A tyrosine, its broad aromatic ring set among arginines on a helix, was the most distinctive residue of this site on SigV, an RNA polymerase sigma factor from Bacillaceae.

The target sequence was: MDHISLVKKAINGNEKAFESLVKIESEKLYKTAFLYVGNKDDALDVLQETIYKAFISVDQVKQPQFFSTWLTKILIRTAYDVIRRRKKIVLDGKKHGSGSHASF

The starting minibinder, 75 residues long, was: DEELEEKLLDAMLELQMLLYNNSYSDEQYEELFKIRKILMKAAYIIVSSDDEESKEEAEKLIDEAKKLLEDFINQ

The two are predicted to dock like this:
């Protein structure tokens, strides 16, 4: 089953189709989250929260071709919210270019 | 400032979709990564400060990043 067919089914409430899309997207989403938040635990939190938010709101996607952009917007907002919760971490001496966090 | 945050997140989204949808030379990746650093600096300012000077600095950084993205797309 191709990606567009899975998206159409997921938009209409098919949970198996949504799970298949998550499997397709999850490695890319995790790697992207890691670049923004800079550690494994926060990246996993971003990934899981993104999947949850997407599941409860996938019917907002009006056309299948917008799915990837829509999902990525949820991921970026979620990563930003994690950064906001961790604002003291941004100030603590971890530095751009040190390699321990993405360049925030 | 919800408007400023949305401006930031829209620029971050545009950058990320460029990274997802294409393969680039090492030099082109370096250009895109510099843009990401600018946006992350803006994010840091926004989450750390609420004063007008900070908002103006963050918006300048976001506008700079958007200009660089436009230049990258058009080269």
């Amino acid at each position: 089953m191709d990606h567009i067919s899975l998206v159409k089914k997921a938009i209409n409430g098919n949970e198996k189709a949504f799970e298949s899309l998550v499997k397709i997207e999850s490695e890319k989403l995790y790697k992207t989250a890691f670049l923004y938040v800079g550690n494994k635990d926060d990246a996993l939190d971003v990934l899981q929260e993104t999947i949850y938010k997407a599941f409860i709101s996938v019917d907002q996607v009006k056309q299948p071709q917008f799915f990837s952009t829509w999902l990525t917007k949820i991921l970026i907002r979620t990563a930003y919210d994690v950064i906001r919760r961790r604002k003291k971490i941004v100030l603590d001496g971890k530095k751009h270019g040190s390699g321990s966090h993405a360049s925030f | 400032d919800e408007e400023l945050e949305e401006k930031l997140l829209d620029a971050m989204l545009e950058l990320q979709m460029l990274l997802y949808n294409n393969s680039y030379s090492d030099e082109q990746y370096e250009e895109l990564f510099k843009i990401r650093k600018i946006l992350m600096k803006a994010a840091y300012i926004i989450v750390s400060s609420d004063d007008e000077e900070s908002k103006e600095e963050a918006e300048k950084l976001i506008d700079e990043a958007k200009k660089l993205l436009e230049d990258f797309i058009n080269q």

All structures and changes in binding were computed, and none was measured at the bench.

In the starting model, the binder's first helix laid L8 and L9 against that tyrosine, target Y80, while binder E5 and E6 paired with target R84 and R77. Further along, binder M12, L13, Q16 and Y20 covered a surface that included target Y36, I76, T72 and T32. The second helix put R36 on target L35, M40 on target Y36 and V47 beside target Y80. Each design was made from the best one so far, the template.

With M12→W and I46→V, affinity was estimated to be far lower than the template's. Binder M12 had nestled against target Y36 and I76, whereas I46 only grazed target Y80. The variant could not be placed reliably. A rigid indole may not fit where a flexible methionine did, though the substitutions were not tested separately.

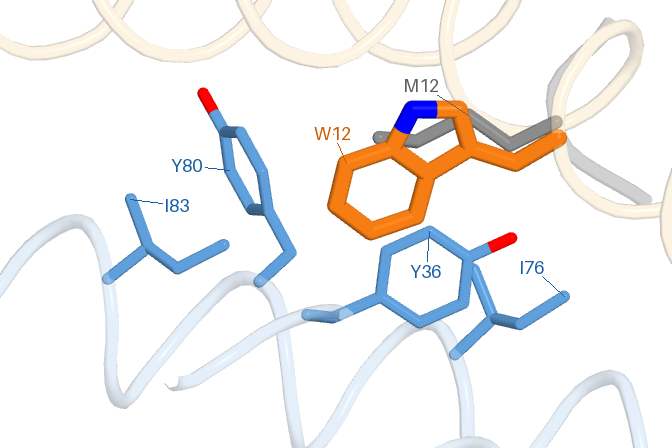
M12→W beside target Y36, I76 and Y80, with the old side chain gray, the new one orange and target residues blue. These views use one predicted model apiece and draw its polar contacts as dashes; only those that persist from model to model count as bonds in the text.

Our calculations indicated that E5→F with L13→E strongly disfavored complex formation. Binder E5 had hydrogen-bonded to target Y80 and formed a salt bridge with R84, while binder L13 lay against target T69, T72, K73 and I76. No dependable pose emerged. Removing a charge pair and pushing a carboxylate against a hydrophobic side chain were both plausible costs.

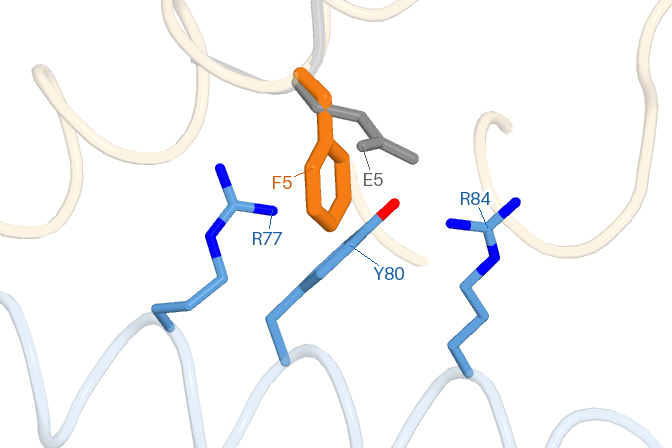
E5→F near target R77, Y80 and R84, with the variant superimposed on the earlier pose.

The M17→H, V47→I, N74→A form was predicted to perform better than the template. Binder I47 kept valine's contacts with target Y80, R84 and K87 and also reached I83. H17 gave up methionine's packing on target T69 and T72, and position 74, in the third helix, stayed off the interface. Binder Q16 switched its hydrogen bond from target Y36 to T32, and the backbone of binder M12 now bonded to Y36. Isoleucine's extra carbon was an attractive explanation, but its effect was not isolated. All three substitutions entered the template.

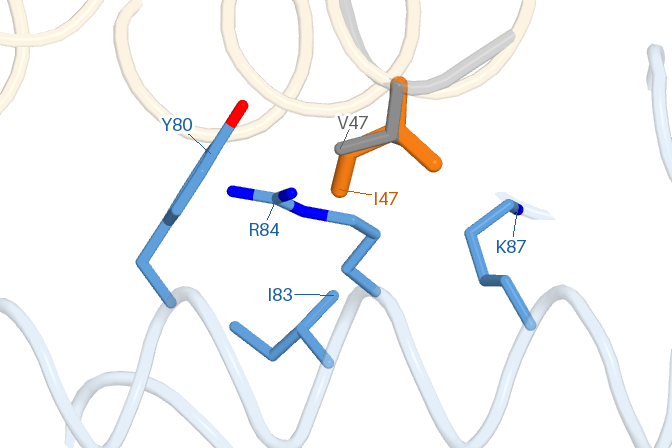
V47→I among target Y80, I83, R84 and K87, with the old binder superimposed on the new pose.

The computed outcome for E5→L, L9→I and Q16→E, relative to this new template, was a large loss. Binder L5 still touched target Y80 but lacked glutamate's hydrogen bond and its salt bridges to target R77 and R84. Binder I9 exchanged target Y80 for K73, and E16 hydrogen-bonded to target Y36 instead of T32. Binder L19 and F33 also came off target L35, suggesting a disturbance well beyond the substituted positions.

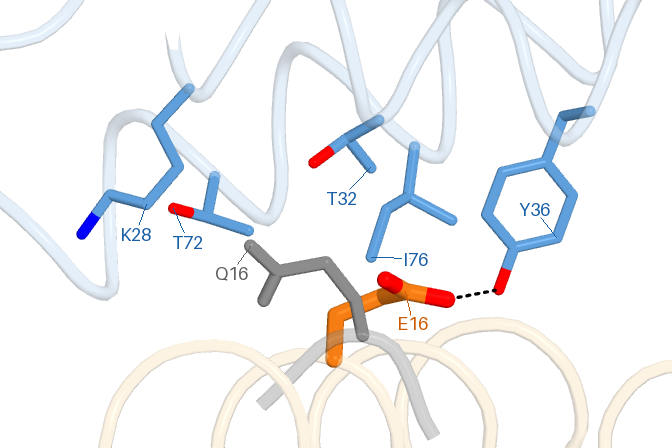
Q16→E with target T32, Y36, T72 and I76.

For Q16→H, K37→R and Y44→F, estimated affinity was lower than the template's. Binder H16 preserved the hydrogen bond to target T32 and added contact with K28. Position 37 had no steady partner before or after, and F44 lost tyrosine's contact with target K87. These modest changes did not clearly explain the decline.

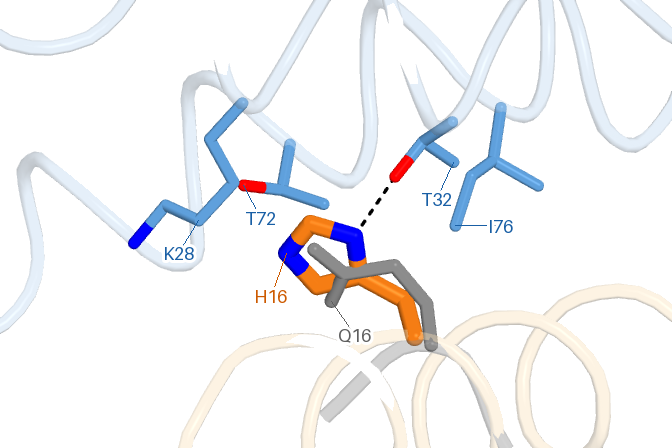
Q16→H near target K28, T32, T72 and I76.

The calculations found Y20→I with Y44→F roughly neutral toward complex formation, and the template was kept. Binder I20 leaned on target K28 as tyrosine had, while F44 again let go of target K87. Neither tyrosine therefore seemed essential, which pointed to Q16→H or K37→R as the likelier cause of the preceding loss.

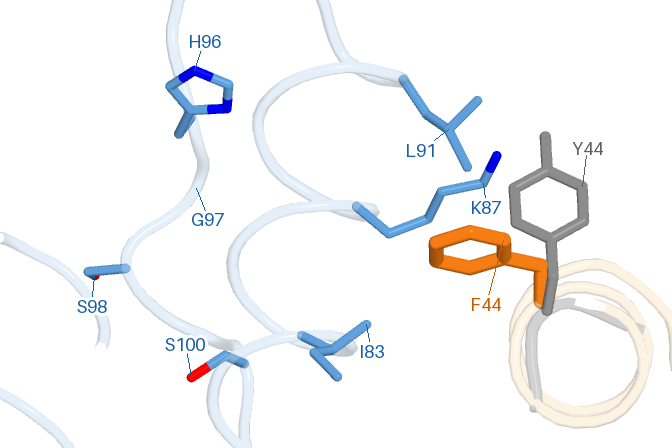
Y44→F with target I83, K87 and L91.

The M12→A, A43→M form performed far worse than the template in the modelling. Binder M12 had contacted target Y36 and I76, and A43 had sat against target Y80. Without a trustworthy pose, we could only infer that one substitution left a hollow or that the other crowded the ring.

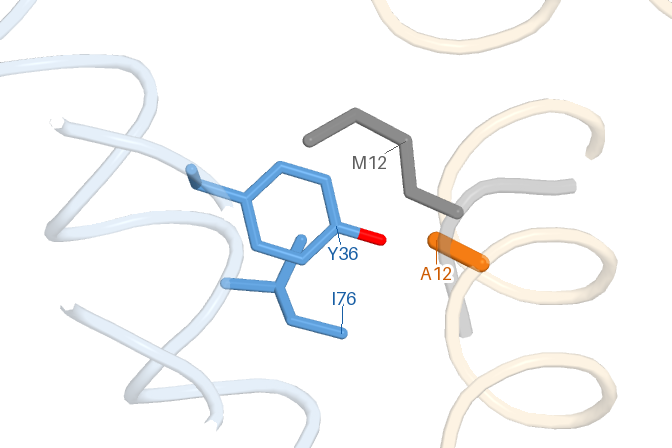
M12→A beside target Y36 and I76.

The predicted result of L15→W, R36→F and K37→L was a heavy loss. Binder L15 had rested on target Y36, and binder R36 had lain along target L35 and hydrogen-bonded to its backbone; K37 had no regular partner. The variant's position was uncertain. Phenylalanine cannot donate that hydrogen bond, and the new aromatic rings may have been too bulky for this corner.

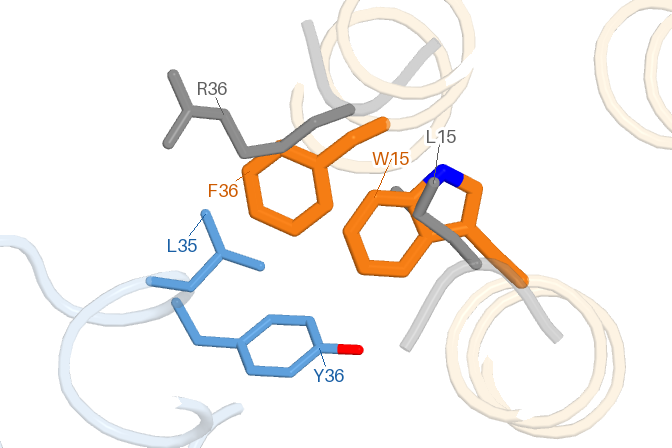
R36→F and L15→W near target L35 and Y36.

Affinity with Y20→N, Y44→K and F72→V was estimated to fall far below the template's. Binder N20 traded packing on target K28 for a hydrogen bond to T72, and K44 lost contact with target K87, which it might repel. Binder position 72 had no steady target contact in either form, so any effect there probably came through the binder's own fold. The bond from binder M12's backbone to target Y36 also disappeared.

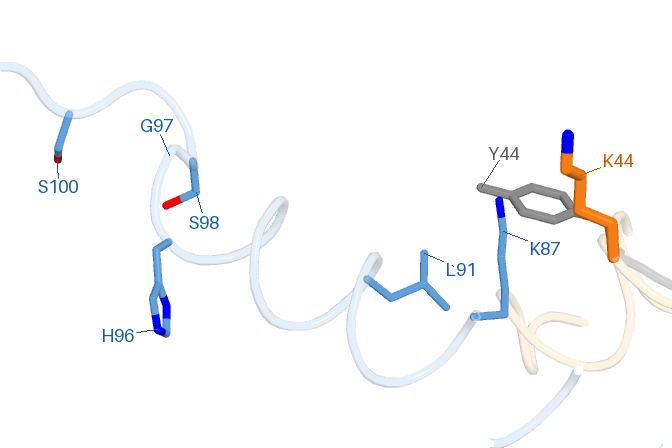
Y44→K with target K87, L91 and H96.

According to our calculations, L15→A, A43→I and I47→V sharply disfavored the complex. Binder A15 no longer reached target Y36. I43 picked up target I83 while V47 relinquished it, and binder L19 and F33 left target L35. Added bulk at position 43 apparently did not compensate for the trimming elsewhere, and may itself have shifted the helices.

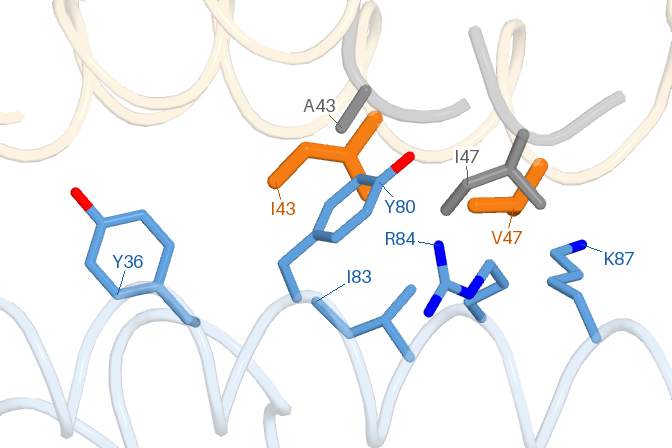
I47→V and A43→I among target Y80, I83, R84 and K87.

The L9→F, S48→K form was predicted to outperform the template. Binder F9 kept leucine's partners, target I76, R77 and Y80, plausibly covering them more fully, since a flat ring suits both a tyrosine and an arginine as neighbors. K48 lost serine's glancing contact with target K87. Binder D10 gained a salt bridge to target K73, while E5 lost its bridge to target R77. Although F9 looked the likelier contributor, the two substitutions were not separated, and both were carried forward.

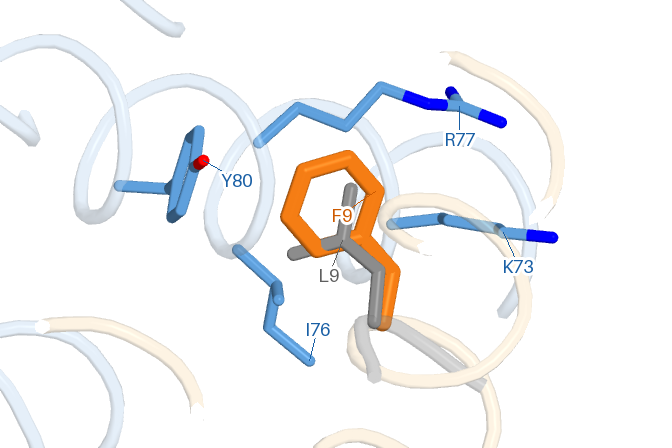
L9→F beside target K73, I76, R77 and Y80.

Against that updated template, the modelled outcome for F9→L, L13→A and A43→M was a large loss. Binder L9 retained the same neighbors, but A13 touched target K73 instead of T72 and I76. M43 extended from target Y80 to I83, while binder L8 came away from Y80 and L19 from target L35. Shrinking one helix's face while enlarging the other's may have tilted the binder.

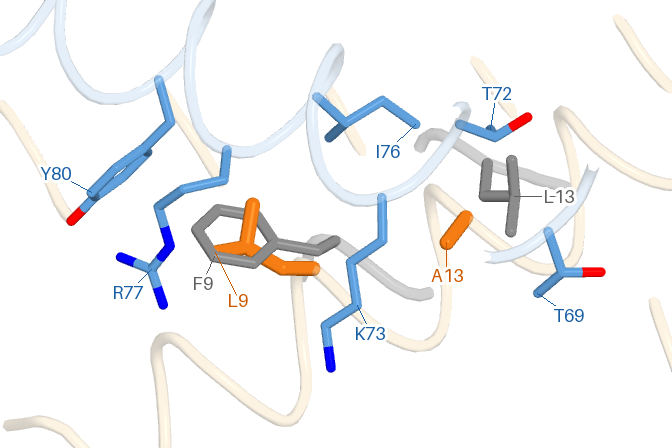
F9→L and L13→A with target T72, K73, I76, R77 and Y80.

The E5→D, D10→E, L15→M design had a much lower estimated affinity than the template. Binder E5 and D10 had paired with target R84 and K73, respectively, and L15 had only brushed target Y36. No convincing placement was found. Because every charge was preserved, side-chain length or shape presumably mattered, though we could not say where.

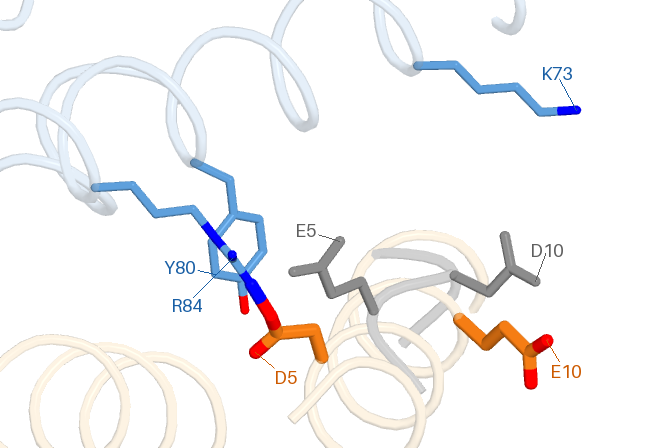
E5→D and D10→E near target K73, Y80 and R84.

Computation indicated that M12→A with R36→H strongly disfavored binding. Binder M12 had bridged target Y36 and I76, and binder R36 had gripped target L35 and Y36. The variant had no reliable pose, like every other design that replaced M12. That pattern implicated the methionine, although it was never changed alone.

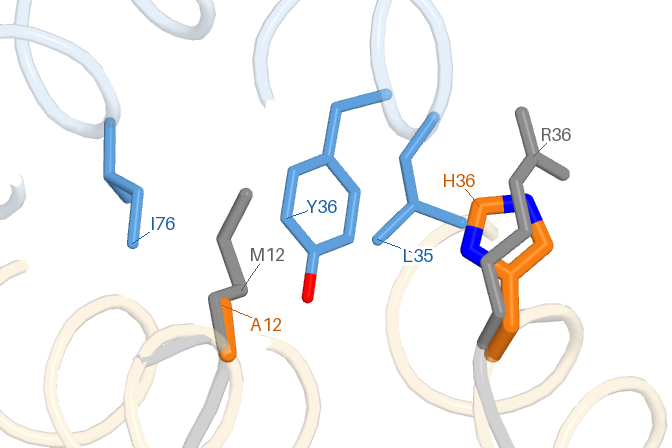
R36→H and M12→A near target L35, Y36 and I76, with the variant superimposed on the earlier pose.

The L13→A, Y20→F, R36→H form was expected to perform far worse than the template. Binder F20 still met target K28, and H36 reproduced arginine's contacts, including the bond to the backbone of target L35. A13, however, only skimmed target K73 and I76, and binder F9 lost I76. Poorer packing around that isoleucine seemed the likeliest cause.

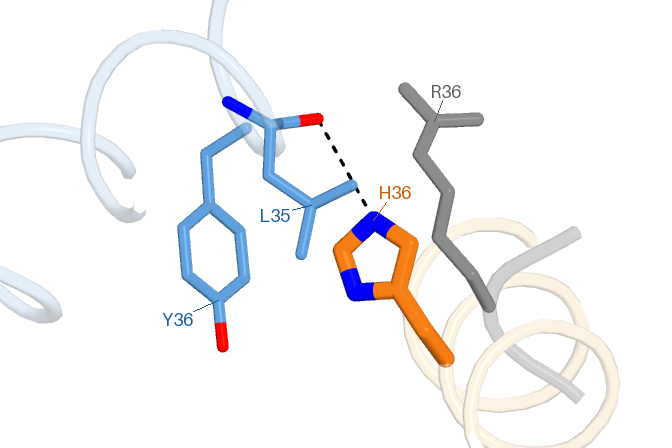
R36→H beside target L35 and Y36.

For E5→L, L13→A and R36→H, the predicted outcome was a steep loss against the template. Binder L5 stayed on target Y80 without its hydrogen bond or the salt bridge to target R84, and A13 scarcely reached target I76. H36 kept its packing but missed the backbone of target L35. Binder Q16 bonded to target Y36 while M12's backbone no longer did, a rearrangement seen in several of the poorer designs.

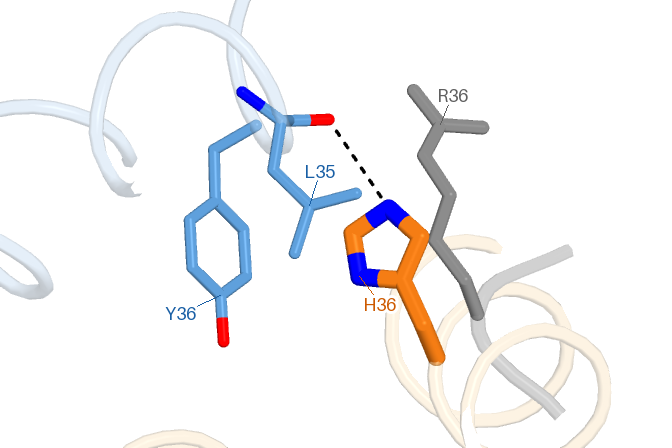
R36→H with target L35 and Y36 alongside.

The best design overall carried L9→F, M17→H, V47→I, S48→K and N74→A. It was predicted to bind better than the start, and its interface was modelled with confidence.

Its sequence was: DEELEEKLFDAMLELQHLLYNNSYSDEQYEELFKIRKILMKAAYIIIKSDDEESKEEAEKLIDEAKKLLEDFIAQ

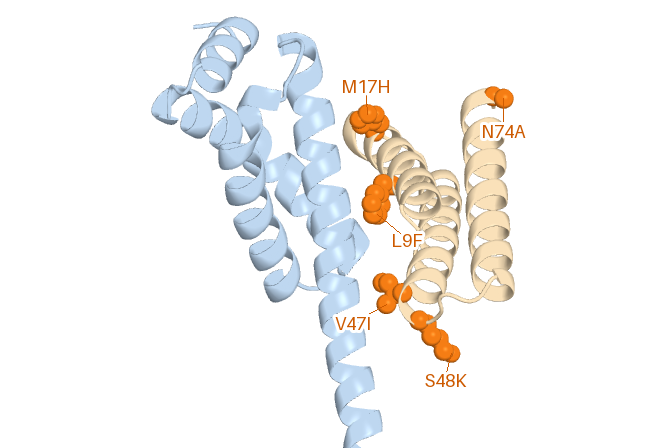
The whole final complex, with the target pale blue, the binder pale orange and side chains that differ from the start as orange spheres.

The predictions favored a closely fitted hydrophobic face over target Y36, I76 and Y80: a flexible methionine at binder position 12, leucines at 8 and 13, phenylalanine at 9, a small alanine at 43 and an isoleucine at 47 that reached target I83. Around it, they favored acids at binder positions 5, 6 and 10 facing target R84, R77 and K73, a neutral glutamine at 16 bonded to target T32, and binder L19, F33 and R36 against target L35. Binder positions 20 and 44 appeared to tolerate isoleucine and phenylalanine, respectively.

Since substitutions always came in groups, these preferences remained inferences. The changes to avoid, on the predictions, were shrinking or enlarging binder M12, shortening or charging L13, adding bulk at A43, and giving up the charge or reach of E5.